# Nanobody variants against a DUF2789 domain-containing protein

The nanobody covers a largely helical surface of its target, a DUF2789 domain-containing protein from Pseudomonadota. There, isoleucine and leucine side chains lie among many acidic residues, a few neutral polar ones and a lysine. All structures and binding effects described here are computed, and none has been checked by experiment.

Target sequence: MMIDGERNINMLFEQMGMDSDDASIEAFIQNHQLPQSVELSDAPFWSDSQRKFLKDEYHADAGWIEIIDELNTLLHKDAMDAQKLTK

Starting nanobody: EVQLVESGGGLVKPGGSLRLSCAASGRTFSTRAMAWFRQAPGKEREFVSAISSDGSTEYADSVKGRFTISRDNAKNSLYLQMNSLRAEDTAVYYCAAGVLGLSSPNERLYVYWGQGTLVTVSS

Co-folded model of the target and the binder:
Amino acid sequence: MMIDGERNINMLFEQMGMDSDDASIEAFIQNHQLPQSVELSDAPFWSDSQRKFLKDEYHADAGWIEIIDELNTLLHKDAMDAQKLTK
Amino acid sequence: EVQLVESGGGLVKPGGSLRLSCAASGRTFSTRAMAWFRQAPGKEREFVSAISSDGSTEYADSVKGRFTISRDNAKNSLYLQMNSLRAEDTAVYYCAAGVLGLSSPNERLYVYWGQGTLVTVSS
Repeated sequence: MMIDGERNINMLFEQMGMDSDDASIEAFIQNHQLPQSVELSDAPFWSDSQRKFLKDEYHADAGWIEIIDELNTLLHKDAMDAQKLTK
Repeated sequence: EVQLVESGGGLVKPGGSLRLSCAASGRTFSTRAMAWFRQAPGKEREFVSAISSDGSTEYADSVKGRFTISRDNAKNSLYLQMNSLRAEDTAVYYCAAGVLGLSSPNERLYVYWGQGTLVTVSS
């Protein structure tokens, strides 16, 4: 019973040792917005083990790539919105 | 990867009705919260309605009782039934898909967006 594409962001947070319910993830996203120049894996709030997990799993051809990309987009929403306004 | 295409917009007189559709492509439609937002010319985009993966619904106060959101997971489709339309409902309506299954009025939580469909309510 291998289910490709059934991993989700809640499981990502759980794997990283963080509170993984929807409300906690929503709060994390709101409180941890990144400037456009800071890539997800370089963000200062990750522990060393969390940073390593994100980098290692992004290079794997597994179901985490899409989820990590979605998290990256969510954490850059304010920067993306600000960029649109300056054009 | 999710692609969203809205349809069903058009010109309608005040008091009329329209039904918007949003066709989703890609995987995982059934696990995502889905939403409608709208943007009138010269205004910020605003929340209209959302539906969670389990079917729970939310509505902006300005549309409660007039609009009904629904989803059909077998068809990967989202719908907005709009009744008793008013001039202030004139806007481009956008379909949005979240990452979480819990719906939200906060557009920050929606990662995928359609190109929009124009609804004009005019005499």

Numbering is sequential along each chain and follows no antibody scheme. CDR3 supplies most of the starting contacts, while two CDR1 arginines pair with target glutamates. Each variant is made from, and compared with, the current lead, the best design so far.

## V111I

Binder Val111 in CDR3 rests against target Thr73 and Leu74. What does one more carbon do?

Result: V111I is superior by the score and becomes the current lead. Isoleucine keeps both contacts and also reaches target Glu70. The extra packing appears to outweigh the loss of a backbone hydrogen bond from binder Tyr110 to target Lys77.

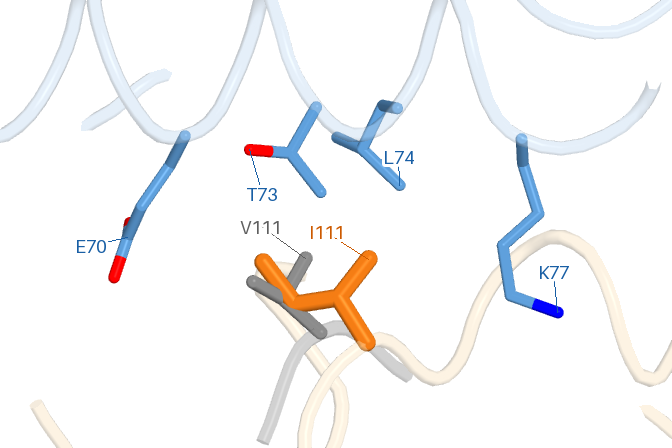
V111I with the old side chain in gray, the new one in orange, and target Glu70, Thr73, Leu74 and Lys77 in blue. These views use one predicted model apiece and draw its polar contacts as dashes; the text follows the consensus of the predictions, so the two can differ.

## Y112N

Binder Tyr112 in CDR3 hydrogen-bonds to target Glu70. How does a smaller polar residue compare?

Result: Y112N is far inferior by the score. Asparagine finds no stable contact, probably because it is too short, and binder Arg32 also loses its salt bridge to target Glu70.

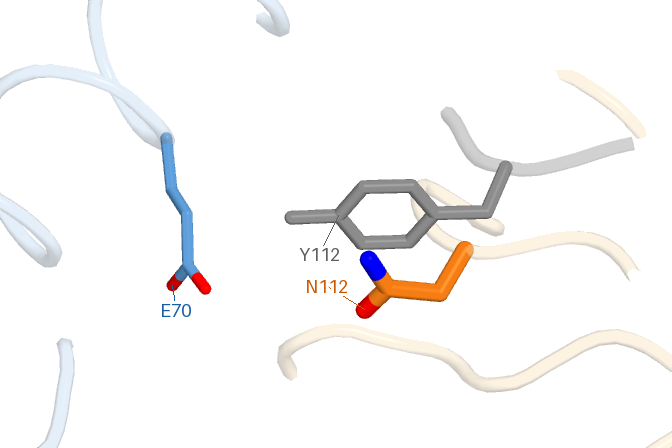
Y112N beside target Glu70.

## R108H

Binder Arg108 in CDR3 forms a salt bridge with target Asp78. What happens with histidine?

Result: By the score, R108H is inferior. A hydrogen bond replaces the salt bridge, and of the packing against target Ile29, Gln30, Gln33 and Lys77, only the last survives. Shorter and mostly neutral, histidine likely lacks both the reach and the charge.

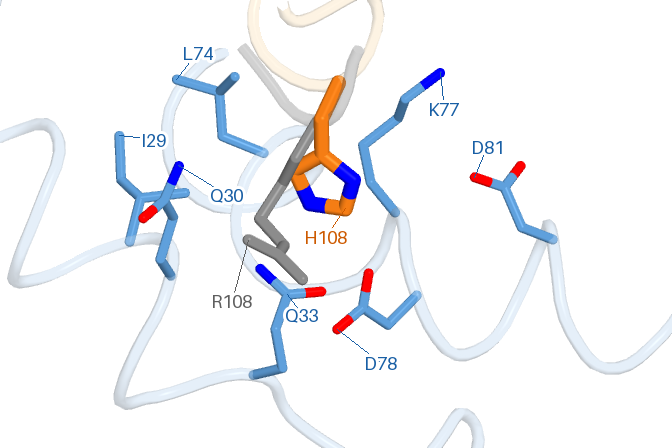
R108H among target residues including Ile29, Lys77 and Asp78.

## Y110R

Binder Tyr110 in CDR3 only grazes target Lys77. How does arginine fare here?

Result: Y110R is far inferior by the score. The variant cannot be placed reliably on the target, so its contacts offer no explanation. The tyrosine may help to shape the loop.

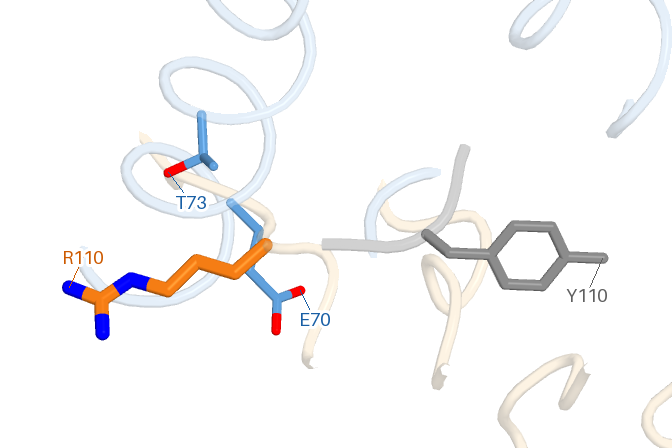
Y110R laid onto the current lead's pose, with target Glu70 and Thr73.

## R108N

What follows when a small amide replaces binder Arg108?

Result: R108N proves inferior by the score. Asparagine stays against target Lys77 and hydrogen-bonds to Asp81, but gives up the Asp78 salt bridge and the packing with Ile29, Gln30 and Gln33. One new hydrogen bond seems insufficient compensation.

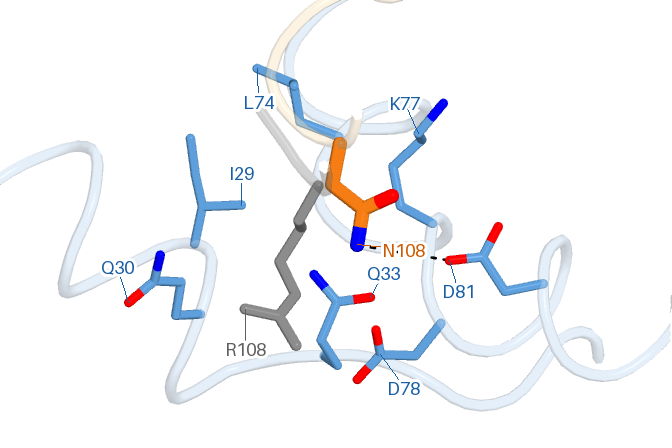
R108N with target residues including Lys77, Asp78 and Asp81.

## N106R

Binder Asn106 in CDR3 brushes target Glu26 and Gln30. What is the effect of a positive charge?

Result: N106R is about level by the score and is not kept. Arginine makes the same marginal contacts and forms no salt bridge. An acid nearby does not guarantee an ion pair.

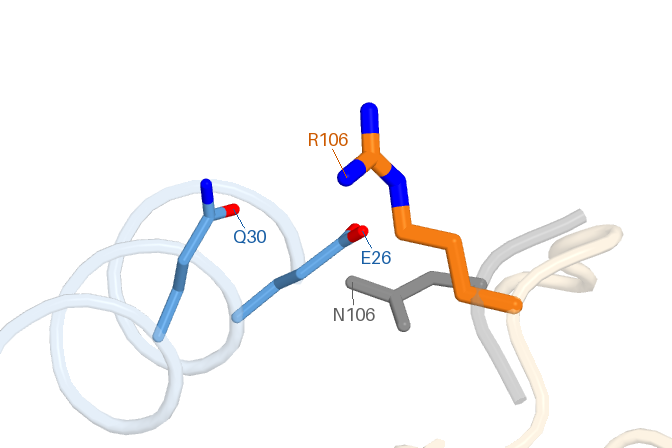
N106R near target Glu26 and Gln30.

## R32K

Binder Arg32 in CDR1 pairs with target Glu70. Does the kind of positive side chain matter?

Result: R32K is roughly equal by the score, and the current lead keeps arginine. Lysine loses the salt bridge and merely skims target Asn8, suggesting that this ion pair contributes little overall.

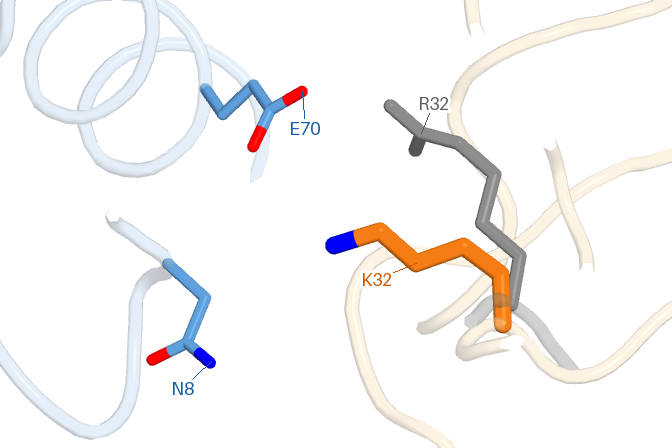
R32K with target Asn8 and Glu70.

## L100P

Binder Leu100 in CDR3 lies against target Asp22, Ile25 and Glu26. What does proline's ring change?

Result: L100P is superior by the score and joins V111I in the current lead. The pose shifts, and proline trades leucine's contacts for packing against target Asn8 and a backbone-to-backbone hydrogen bond with Ile9. Proline restricts the backbone and may hold its carbonyl ready to accept that bond.

Elsewhere, binder Leu102 gains packing with target Ile25, binder Asn106 a hydrogen bond to target Glu26, and binder Arg108 a salt bridge to target Asp81. In exchange, Leu102 loses its backbone hydrogen bond to target Asp22, and binder Arg108 and Ile111 leave target Ile29 and Thr73, respectively.

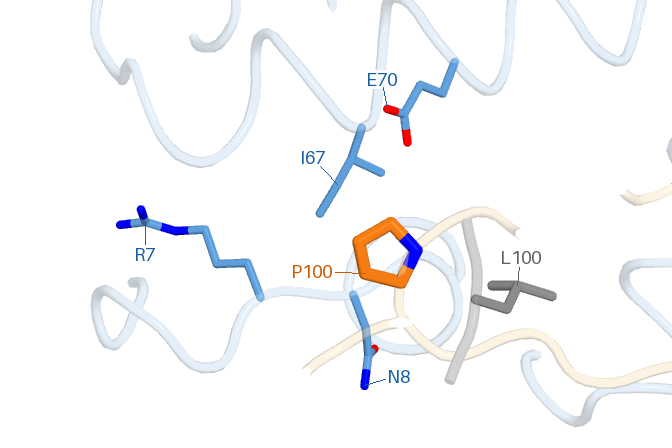
L100P with the old binder laid onto the new pose, near target Arg7, Asn8, Ile67 and Glu70.

## N106L

Binder Asn106 now hydrogen-bonds to target Glu26. How does a nonpolar residue of similar size do?

Result: N106L is inferior by the score. Leucine's side chain cannot donate that bond and hardly meets the glutamate. Binder Arg108 also loses its packing with target Lys77 and its salt bridge to Asp81, so some of the cost may be indirect.

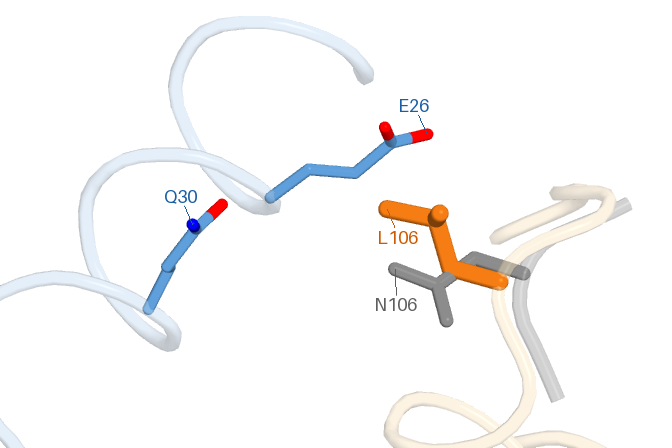
N106L beside target Glu26 and Gln30.

## L109V

Binder Leu109 in CDR3 covers target Glu26 and Ile29. What comes of shortening it?

Result: The valine variant is inferior by the score. It retains Glu26 but misses Ile29, probably a useful hydrophobic contact. Binder Arg108 and Ile111 gain some packing, but the salt bridge to target Asp81 disappears, as does binder Tyr110's backbone hydrogen bond to target Lys77, which the current lead has regained.

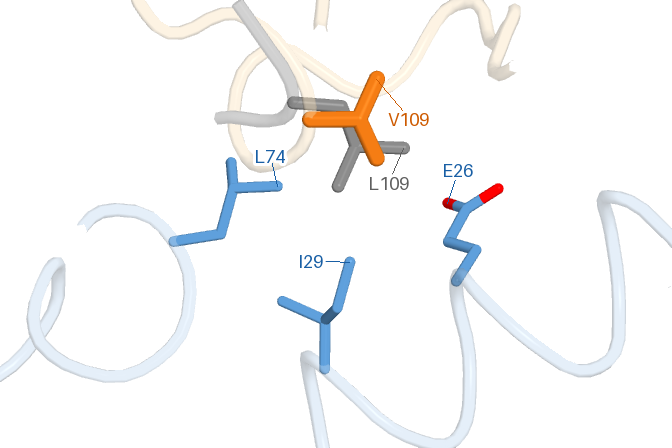
L109V with target Glu26, Ile29 and Leu74.

## Y112N with Pro100 present

How does asparagine at binder position 112 fare in the shifted pose?

Result: Y112N is again far inferior by the score. Both the hydrogen bond and the packing with target Glu70 vanish, and binder Arg108 loses its contacts with target Lys77 and Asp81. Asparagine appears too short in either pose.

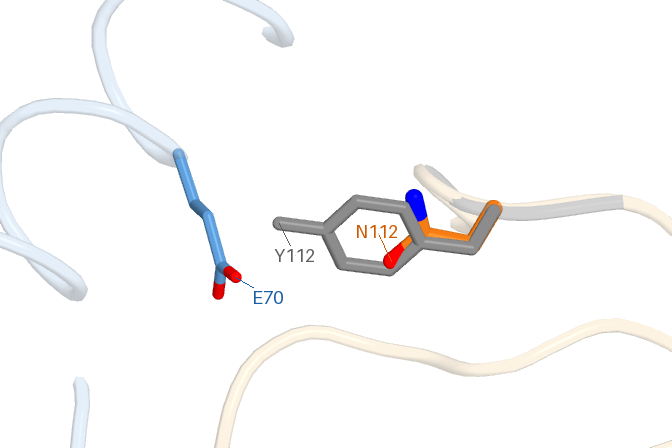
Y112N next to target Glu70.

## R108N with Pro100 present

Binder Arg108 now pairs with both target Asp78 and Asp81. What does asparagine do in this setting?

Result: R108N remains inferior by the score. Both salt bridges go, leaving only faint contact with target Leu74 and Lys77. This fits a need for a long, positive side chain.

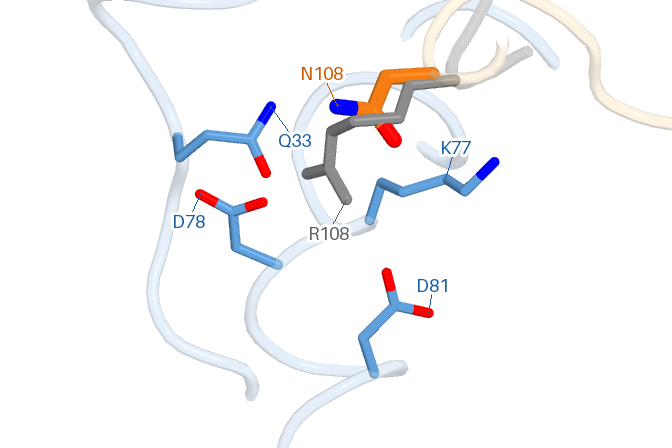
R108N with target Gln33, Lys77, Asp78 and Asp81.

## P100M

What happens when flexible, hydrophobic methionine replaces binder Pro100?

Result: By the score, P100M is inferior. Methionine settles against target Asp22, Ile25 and Glu26, as leucine does, abandoning Asn8 and the backbone bond with Ile9. The neighboring gains seen with proline are reversed, and binder Glu107 approaches target Asp81, where the like charges may repel.

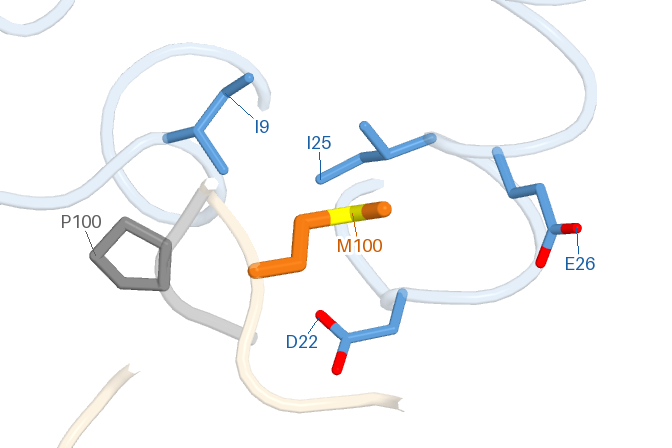
P100M with the old binder laid onto the new pose, near target Ile9, Asp22, Ile25 and Glu26.

## R108Y

How does a large, polar aromatic residue compare with binder Arg108?

Result: R108Y is inferior by the score. Tyrosine lies against target Gln30, Gln33, Lys77 and Asp78 and hydrogen-bonds to Gln33 and Asp78, but forms neither salt bridge. Charge seems to matter more here than breadth of contact.

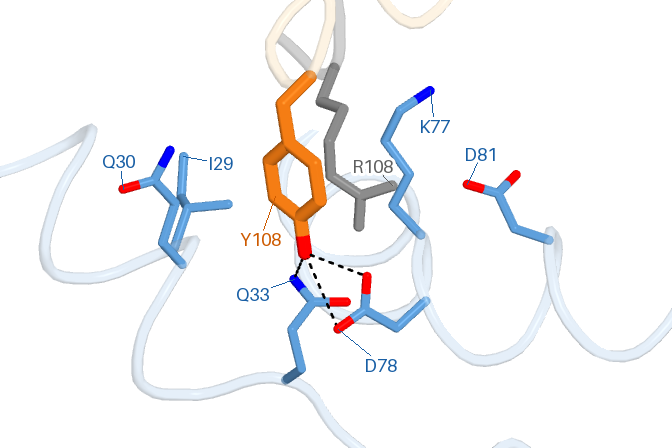
R108Y among target residues including Gln33, Lys77, Asp78 and Asp81.

## P100Q

What does polar glutamine do in place of binder Pro100?

Result: P100Q comes out far inferior by the score. Glutamine scarcely reaches target Ile9, losing the backbone bond there and the packing with Asn8. The binder's bonds to target Asp81 and Lys77 also go. Unlike methionine, glutamine finds no substitute packing, which may explain the larger drop.

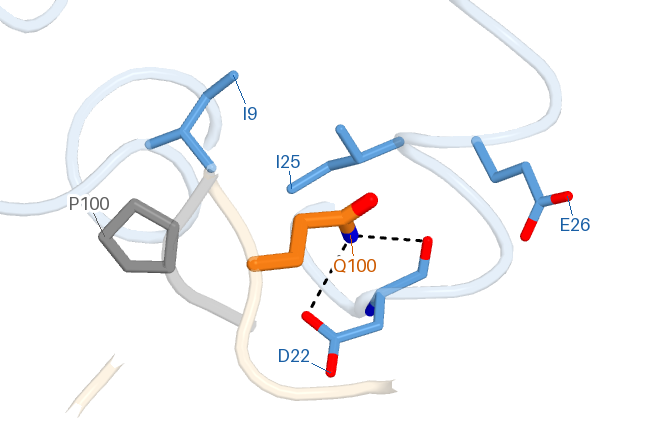
P100Q with the old binder laid onto the new pose, beside target Ile9, Asp22, Ile25 and Glu26.

## I111T

Binder Ile111 sits against target Glu70 and Leu74. What is the effect of a smaller residue bearing a hydroxyl?

Result: I111T is inferior by the score. Threonine keeps both contacts and adds a hydrogen bond to Glu70, but binder Tyr112 loses its own bond to that residue. The mutation apparently swaps one hydrogen bond for another while sacrificing nonpolar surface.

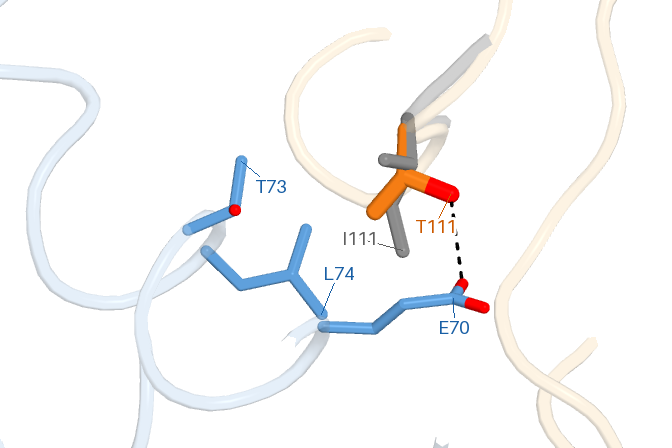
I111T with target Glu70, Thr73 and Leu74.

## Y110G

Binder Tyr110 bonds to target Lys77 through its backbone. What happens without the side chain?

Result: Y110G is far inferior by the score. That bond is lost, along with the salt bridge to target Asp81 and a hydrogen bond from binder Ser104 to target Glu26. Binder Leu102 and Ser103 find new contacts with target Ile9 and Asp22, respectively. Such scattered changes suggest that tyrosine supports the loop's conformation.

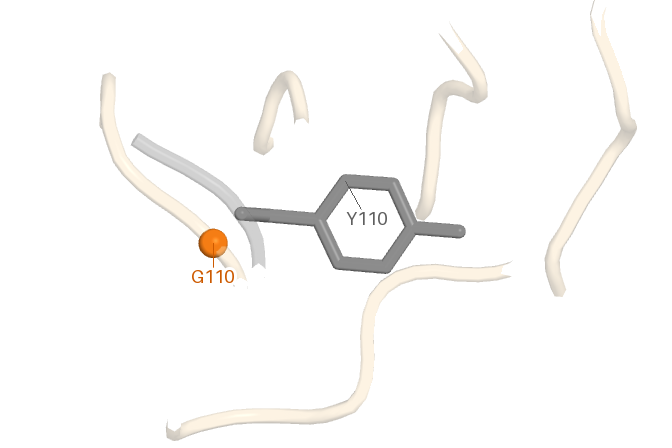
Y110G, with no target residue close enough to be drawn.

## V99I

Binder Val99 in CDR3 nestles among target Ile9, Glu70 and Leu74. How does a larger branched residue fare?

Result: V99I is superior by the score and is carried forward. Isoleucine keeps those contacts and adds target Ile67 and Leu71, probably filling a hydrophobic hollow more completely. Binder Asn106 loses its hydrogen bond to target Glu26, which therefore seems dispensable.

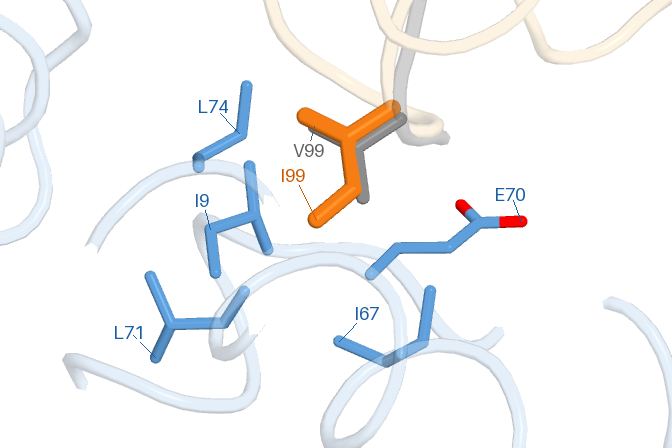
V99I among target Ile9, Ile67, Glu70, Leu71 and Leu74.

## Y112H

What changes when histidine's smaller ring replaces binder Tyr112?

Result: Y112H is essentially tied by the score, so tyrosine stays. Histidine preserves the hydrogen bond to target Glu70 without the packing, while binder Ile111 regains target Thr73. Taken with the asparagine variants, this suggests that reaching Glu70 with a hydrogen bond is the main requirement.

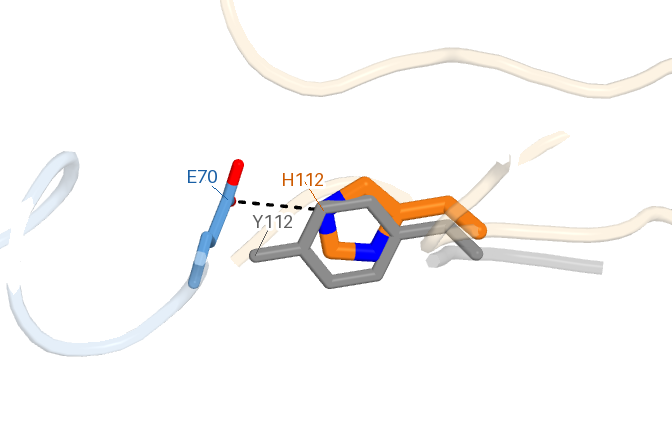
Y112H beside target Glu70.

## V99I/L100P/V111I

The best design overall carries V99I/L100P/V111I. It is far superior to the starting nanobody by the score, and its interface is predicted with confidence.

Final sequence: EVQLVESGGGLVKPGGSLRLSCAASGRTFSTRAMAWFRQAPGKEREFVSAISSDGSTEYADSVKGRFTISRDNAKNSLYLQMNSLRAEDTAVYYCAAGIPGLSSPNERLYIYWGQGTLVTVSS

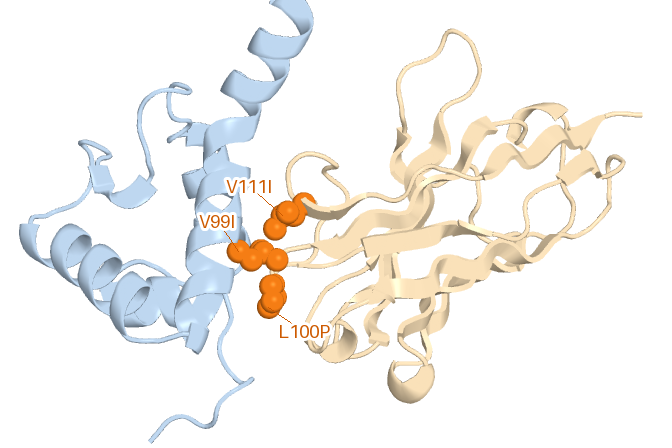
The final complex, with the target in pale blue, the binder in pale orange and the V99I/L100P/V111I side chains as orange spheres.

## What this target wants from a binder

The predictions favor a CDR3 that fits the target's hydrophobic patches closely. Binder Ile99 reaches target Ile9, Ile67, Leu71 and Leu74, binder Ile111 also covers Leu74, and binder Leu109 meets target Ile29. Smaller residues do less well at all three positions. At binder position 100, proline is preferred, with its backbone bonded to target Ile9.

Facing the acids, the models favor arginine at binder position 108, paired with target Asp78 and Asp81, and tyrosine or histidine at 112, hydrogen-bonded to target Glu70. They also favor keeping binder Tyr110, probably for loop shape. Binder position 32 tolerates lysine and 106 tolerates arginine, neither with a clear gain.

The largest predicted losses in binding come from asparagine at 112, glutamine at 100, and glycine or arginine at 110. The predictions also argue against neutral residues at 108, methionine at 100 and leucine at 106.